# Mutating a nanobody against Csm3

The target is the CRISPR/Cas system CSM-associated protein Csm3 (RAMP superfamily, group 7) from Succinivibrio.

Target sequence: MRSKLTVTFLSDWQISSGIGDGYLADSMLVRNDKGLPYIPGRALKGALREGAWILSKSGRKDLKDALDLFFGTGKDNRKDNPKENHSGITYIRSAQLPEALTSLLPKDRGACEGVISDLTCNRIQTALEDDQVKDGSLRSAECGIPGLVFESELEIDSTGLKVSDEWIKQYFTAVCATVKSMGANRSRGLGNCEILINGEKPQKITLPKEVEALV

Starting nanobody, numbered sequentially along the chain: QVQLVESGGGLVQAGGSLRLSCTASGRTLDDYLVAWFRQAPGKERDRVSAILFETGSTWYHDSVKGRFTISRDNAKNTVYLQMNSLKPEDTAVYYCAARPLITSSNLNPPEYWGQGTQVTVSS

The predicted pose of the binder on its target:
Amino acid sequence: MRSKLTVTFLSDWQISSGIGDGYLADSMLVRNDKGLPYIPGRALKGALREGAWILSKSGRKDLKDALDLFFGTGKDNRKDNPKENHSGITYIRSAQLPEALTSLLPKDRGACEGVISDLTCNRIQTALEDDQVKDGSLRSAECGIPGLVFESELEIDSTGLKVSDEWIKQYFTAVCATVKSMGANRSRGLGNCEILINGEKPQKITLPKEVEALV
Amino acid sequence: QVQLVESGGGLVQAGGSLRLSCTASGRTLDDYLVAWFRQAPGKERDRVSAILFETGSTWYHDSVKGRFTISRDNAKNTVYLQMNSLKPEDTAVYYCAARPLITSSNLNPPEYWGQGTQVTVSS
Repeated sequence: MRSKLTVTFLSDWQISSGIGDGYLADSMLVRNDKGLPYIPGRALKGALREGAWILSKSGRKDLKDALDLFFGTGKDNRKDNPKENHSGITYIRSAQLPEALTSLLPKDRGACEGVISDLTCNRIQTALEDDQVKDGSLRSAECGIPGLVFESELEIDSTGLKVSDEWIKQYFTAVCATVKSMGANRSRGLGNCEILINGEKPQKITLPKEVEALV
Repeated sequence: QVQLVESGGGLVQAGGSLRLSCTASGRTLDDYLVAWFRQAPGKERDRVSAILFETGSTWYHDSVKGRFTISRDNAKNTVYLQMNSLKPEDTAVYYCAARPLITSSNLNPPEYWGQGTQVTVSS
């Protein structure tokens, strides 16, 4: 099963390497091999896993089993036998700026840097200690602007599953709708986003029909 | 080519409420991120709240979360900001802004701004 994912940011957002450039920011957004901001697949999968974890708290055994099946082992379900830990059957590509947008970028050396600077901003950030600004804690970070849309693909090896592709789509629609933010400094209002599967926004979060077994 | 007109500002006592409106003309806001900004005297313009007009997904700055509610009416091409439990710190000129989502053929779409509406909260 293959599906499209879109991530749209409603606020400034920060998915960073932790390495600054020494001049403009103490930390920089992660960039792909074309020098463009992107969302690593592991970060996107982690955000979706958080959504799936929230659904697993519903009391339905099938949603708890779905967390493990699709997203694998995390801190919440780590097994004593390390050979029983696994990464799940959900494969998520890194989310990139739309192909139509990136196909318009010149291949020339300086033009892409101008476009990239229009998609980012620098924010001054402070560390807090006991609700007070810590001395010498002013730091700058490169952030992405709101209104950016990133595109990814989700792939599931559904071979041998007892649930239909429609059940899986409904499950992932609910997972995506549960995610409200990703990245750094979410408690400070960064990273607020909308994640859609196949561009579809449900009017409300609707769980798939309860089943006795996924496999 | 989007024109934005704000309304609903005024003078209110602390603890009071106001509802701001932002009506767009020229085209629908369906593919827009719409935001409310505010600027207090001597301060920079800050984003207060935002909404994806087509889907209704919202964002709030922590300073207003739980007190302010952003909403839209698709039929009226209008975005609202319901402001409750107002504080003197909320005193500012409030601006509506709309930006097309950055998706395909426009690498640097124009951001459209209203003229602003004054909100004054007396203590």

All structures and mutation effects here come from computation, not experiment.

## The CDR2 loop

If E54D went into the binder, would the modelled complex be more or less stable? Far less stable, so the starting design stays as the template for the next step. The binder's E54 has no steady target contact, yet shortening it by one carbon leaves the nanobody without a reliable pose. The contacts do not explain this.

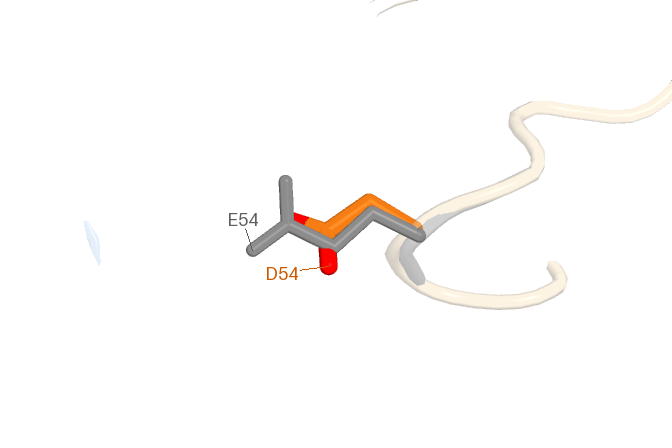
E54D overlaid on the template's pose, with the old side chain gray and the new one orange; target residues, blue in these close-ups, are too distant to appear. Here and below, any dashes link polar atoms that lie close in one sampled model; the text counts only contacts that most of the models share.

Which is predicted to bind more tightly, the T55K variant or the template? The template, by a wide margin. The binder's T55 hydrogen-bonds to target E194 and lies against target K201, while the variant finds no convincing pose. Lysine might seem a good partner for E194, but it probably sacrifices a short hydrogen bond and brings a positive charge close to K201.

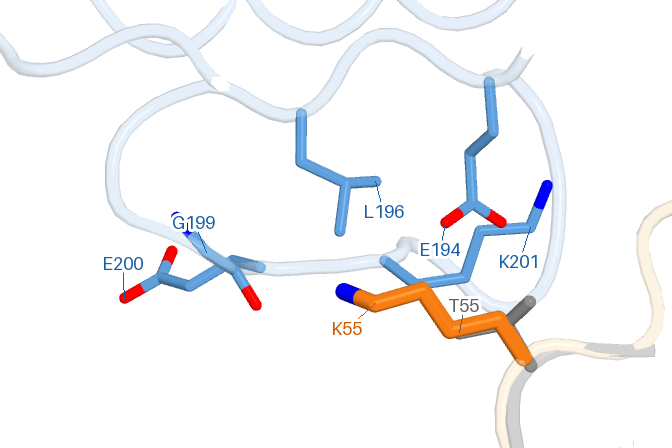
T55K overlaid on the template's pose, near target E194, E200 and K201.

## The CDR3 loop

Is the binder improved by S104H? It appears not; predicted binding worsens sharply. The binder's S104 only grazes L101 and L104 in a target helix, and with histidine the pose becomes uncertain. The ring may be too bulky for this space.

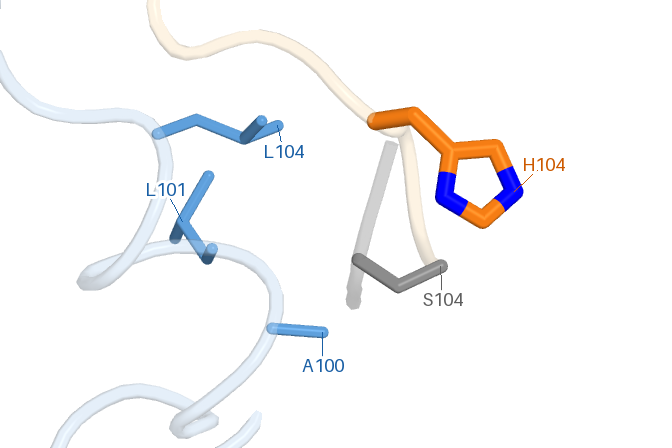
S104H overlaid on the template's pose, beside target A100, L101 and L104.

How does T103R change predicted affinity? It probably lowers it greatly. The binder's T103 rests on V149 in a target strand, whereas the arginine variant has no dependable placement. A long, charged side chain is likely a poor substitute for compact threonine against this nonpolar residue.

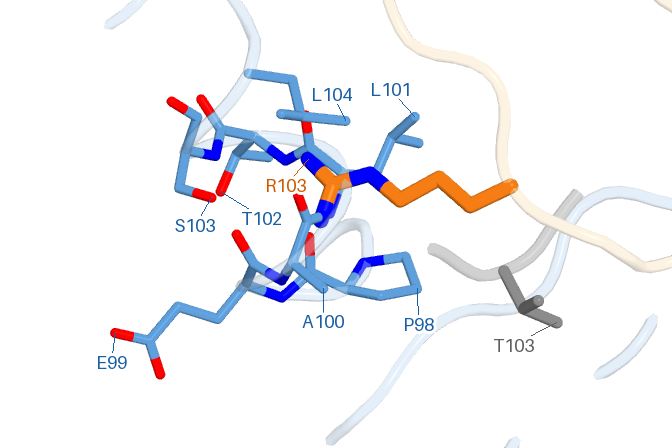
T103R overlaid on the template's pose, beside target residues P98 to L104.

Would P109L and E111Y together make the modelled complex more or less stable? More stable, and the double mutant becomes the template. Neither original residue touches the target steadily. Now binder L109 packs against target D118 and L119, while binder Y111 brushes target P146. Binder I102 also gains a backbone hydrogen bond with target V149, and binder L107 reaches target A100.

Leucine supplies new nonpolar surface, and removing proline may let the loop settle differently. Because the mutations arrive together, neither can be credited alone.

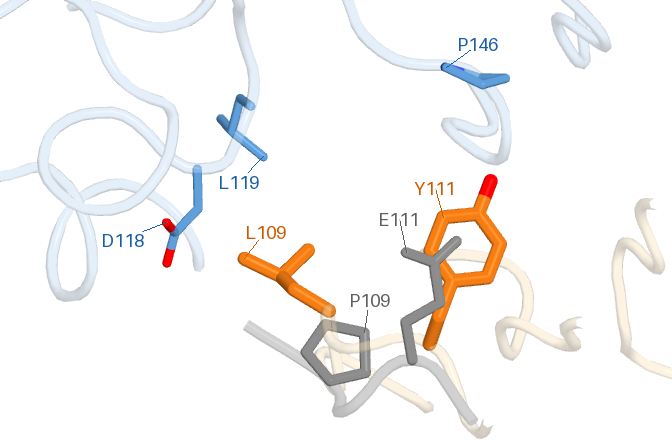
P109L and E111Y with target D118, L119 and P146.

Which is expected to bind more tightly, the S104A variant or this template? The variant, which becomes the new template. Binder S104 only skims target P98 here, but alanine packs against it, and binder L109 gains contacts with target L104 and S117. A methyl group plausibly suits the nonpolar proline ring better than a hydroxyl does.

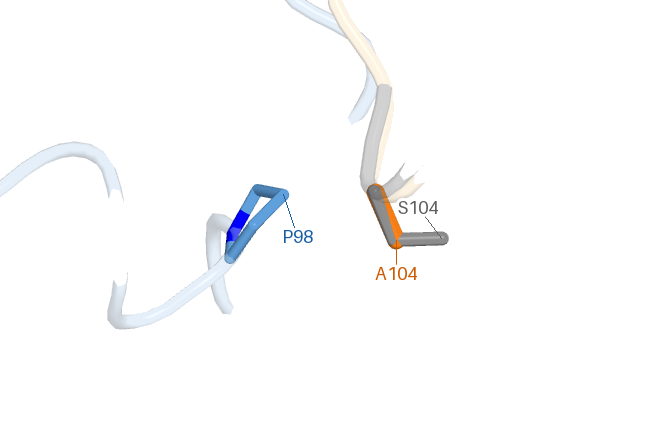
S104A with target P98.

Does A104G improve the binder? It appears not; predicted binding is much weaker. Glycine gives up the contact with target P98 and only just reaches target L101. Binder L107 also loses target P98, and binder L109 loses target L104 and S117. Alanine's methyl and more restricted backbone may help seat this whole stretch. Taken with the histidine result, this suggests that position 104 needs a side chain, but a small one.

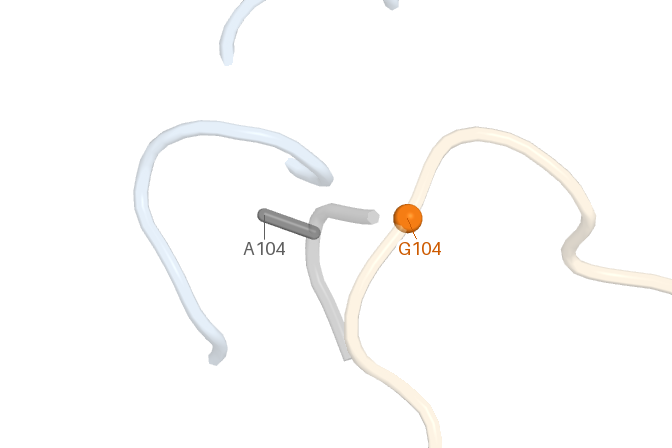
A104G with the template overlaid on the variant's pose and no target residue near enough to show.

## CDR2 and CDR3 around the target's strands

What does W59H do to predicted affinity? It probably lowers it substantially. Binder W59 covers target L10, S11 and N192 and hydrogen-bonds to the backbone of target G189. Histidine touches the same three residues but loses the hydrogen bond, perhaps because its smaller ring cannot reach. CDR3 loosens too: binder I102 loses its contact with target L101 and its backbone bond with target V149, and binder A104 leaves target P98.

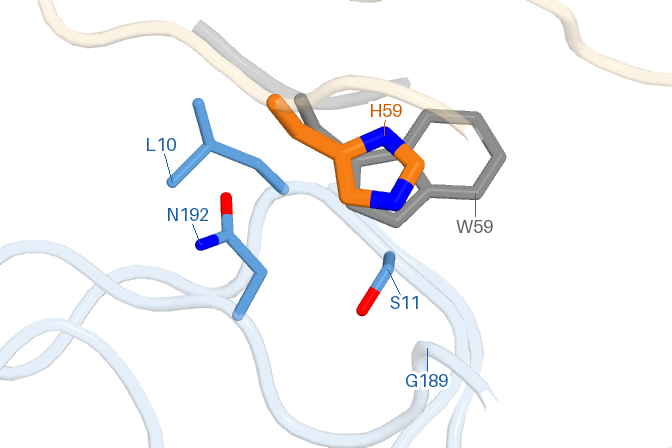
W59H with target L10, S11, G189 and N192.

With I102N, would the modelled complex be more or less stable? About equally stable, so the template keeps isoleucine. Binder I102 packs against target L101 and L148 and pairs its backbone with target G147 and V149. Asparagine loses that pairing but keeps the packing, adds contact with V149 and hydrogen-bonds to its backbone.

Elsewhere, binder S57 gains a hydrogen bond to target K201, while binder A104, L107 and L109 each lose a contact. The gains and losses may roughly cancel.

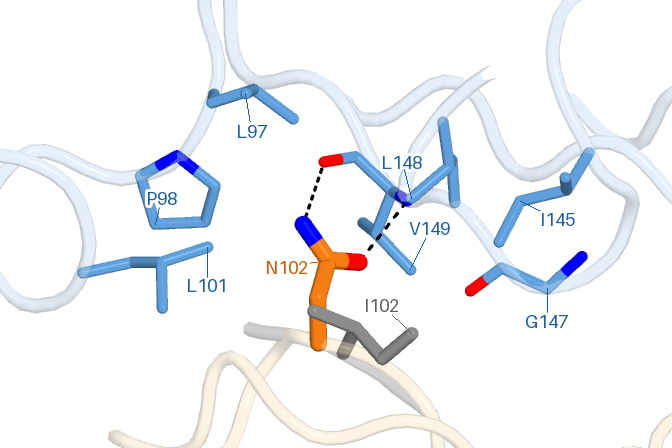
I102N with target residues including L101, G147, L148 and V149.

Compare the variant carrying L52V and L101F with the template: which is predicted to bind more tightly? The template, by far. Binder L52 sits on target T8, L10 and E194, and binder L101 on target G147 and V149. The double mutant has no reliable pose. Valine may fall short of its patch, or phenylalanine may crowd the strand, but this step cannot separate the two.

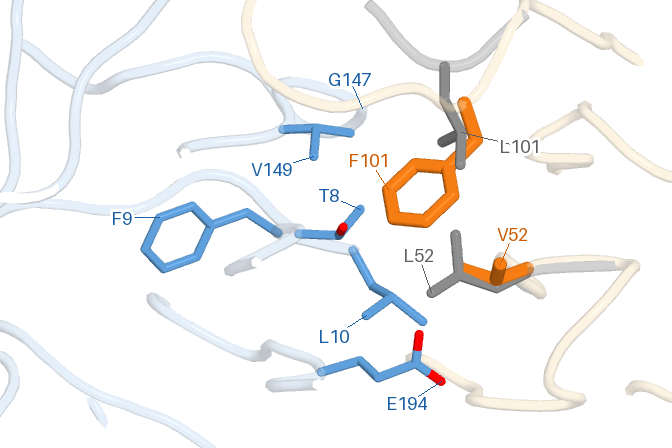
L52V and L101F overlaid on the template's pose, near target T8, L10, G147, V149 and E194.

Is the binder improved by L52Y together with I102L? It appears not; predicted binding drops steeply, again with no trustworthy pose. Tyrosine could be too large for the patch at target T8, L10 and E194, while leucine changes the branching that meets target L101 and L148. Binder position 102 tolerates asparagine, which makes tyrosine the likelier cause, though neither mutation is tested alone.

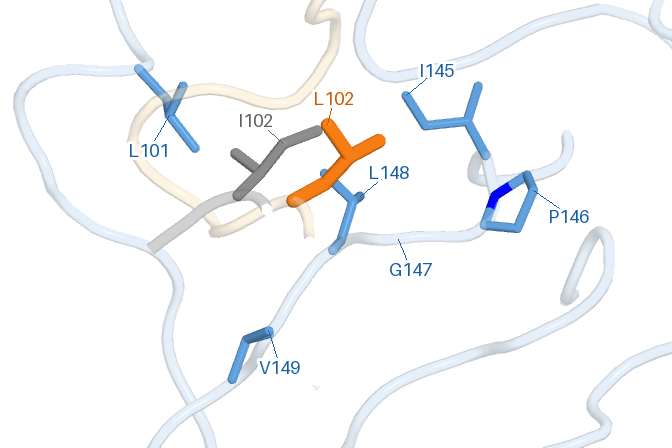
The I102L mutation overlaid on the template's pose, near target L101 and I145 to V149.

How does L52G change predicted affinity? It probably lowers it greatly. The packing on target T8, L10 and E194 disappears, and the nanobody adopts a different pose in which G52 merely grazes target T159. This single mutation suggests that leucine's nonpolar bulk helps anchor CDR2, which is consistent with both double mutants.

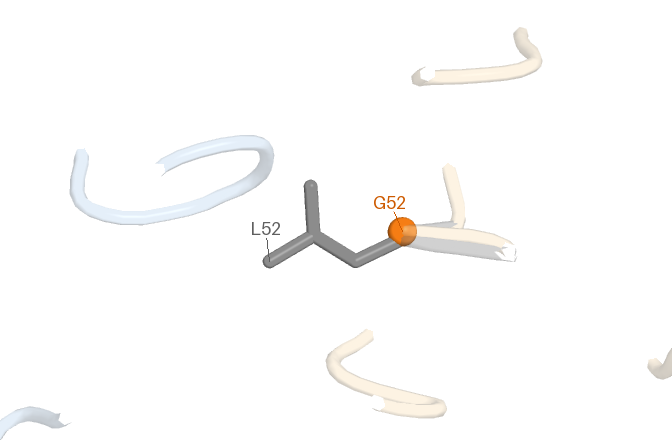
L52G with the template overlaid on the variant's pose and no target residue close enough to draw.

## CDR1, CDR3 and the edge of CDR2

Would L33Y with A104V make the modelled complex more or less stable? Less stable. In CDR1, binder L33 touches target P146. Tyrosine keeps that contact, adds target L10 and G147, and hydrogen-bonds to the L10 backbone.

Valine, however, leaves target P98 and only brushes target L104. Binder L107 trades P98 for target L104, and binder L109 loses target L104 and S117. An oversized valine would fit the other results at position 104, but tyrosine's own effect remains unknown despite its extra contacts.

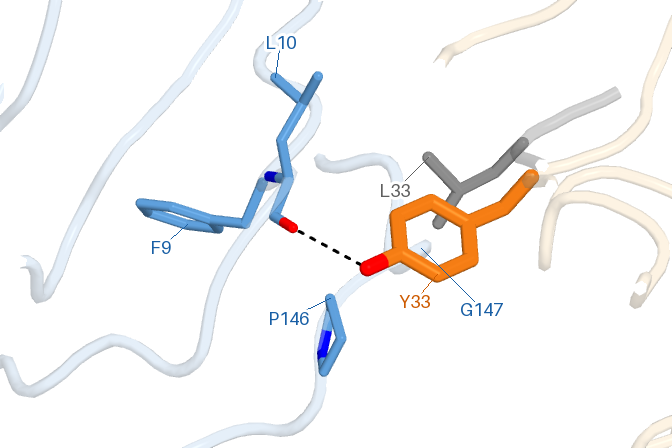
L33Y with target F9, L10, P146 and G147.

Which is expected to bind more tightly, the E54K variant or the template? The template. In this background, binder E54 lies against target K201, while lysine makes no steady contact, possibly because the like charges repel. Binder S57 gains a hydrogen bond to K201, but binder L107 loses target P98, and binder L109 loses target L104 and S117.

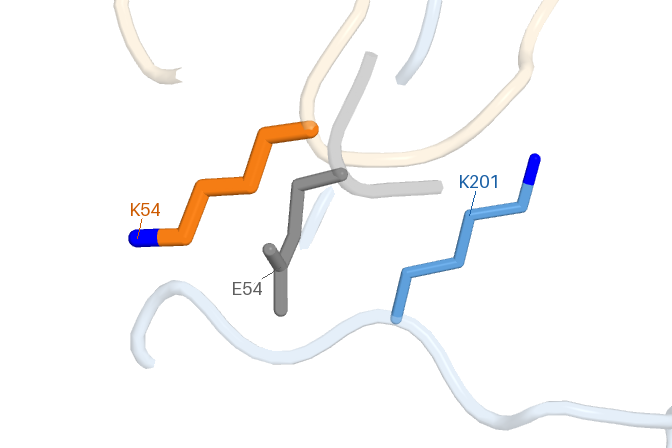
E54K with target K201.

Is the current template improved by E54D? It appears so; predicted binding strengthens, and the mutation is kept. Aspartate retains the negative charge but has no steady target contact, so the packing on target K201 is lost. Binder L107 also loses target P98. These contacts do not explain the gain. The same mutation is strongly unfavorable in the starting design, so its effect may depend on the CDR3 changes made since.

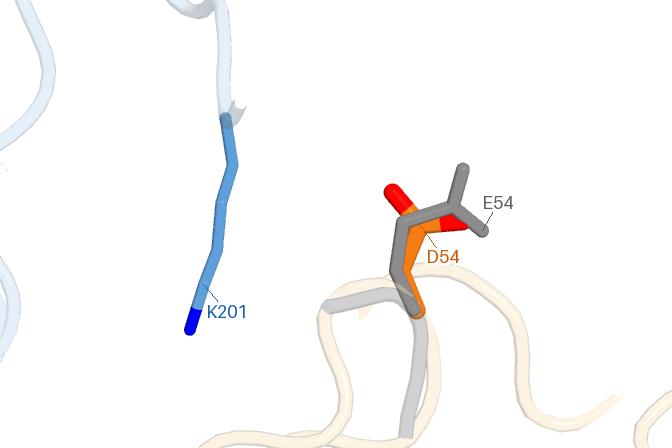
E54D with target K201.

## The interface as a whole

The best design carries E54D, S104A, P109L and E111Y. It is predicted to bind far better than the starting nanobody, with a confidently modelled interface.

Its sequence: QVQLVESGGGLVQAGGSLRLSCTASGRTLDDYLVAWFRQAPGKERDRVSAILFDTGSTWYHDSVKGRFTISRDNAKNTVYLQMNSLKPEDTAVYYCAARPLITASNLNLPYYWGQGTQVTVSS

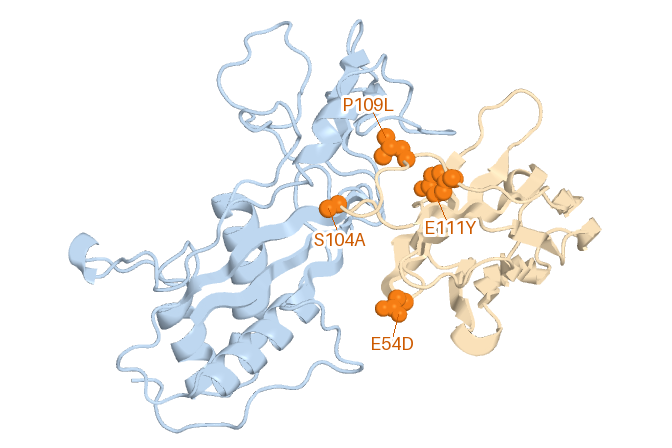
The whole complex, with the target pale blue, the binder pale orange and the side chains that differ from the start as orange spheres.

In CDR2, the predictions favor leucine at binder position 52 against target T8, L10 and E194, and tryptophan at 59, large enough to cover target L10 and reach the G189 backbone. The small hydroxyl side chains of binder T55 and S57 hydrogen-bond to target E194, with S57 also reaching K201. Aspartate is favored at 54, but only in the background with the mutated CDR3.

In CDR3, binder positions 101 to 103 follow target G147 to V149, with compact threonine favored at 103 and either isoleucine or asparagine accepted at 102. Alanine is the preferred fit at 104, against target P98. Binder L109, favored jointly with Y111, packs on target L104 and S117 to L119. The framework adds a salt bridge from binder R47 to target D12, which no step tests.

The predictions argue against lysine at binder positions 54 and 55, arginine at 103, histidine at 59 or 104, and glycine at 52 or 104. Overall, they favor closely sized side chains that preserve the CDR2 contacts and let CDR3 rest on the target's nonpolar surface.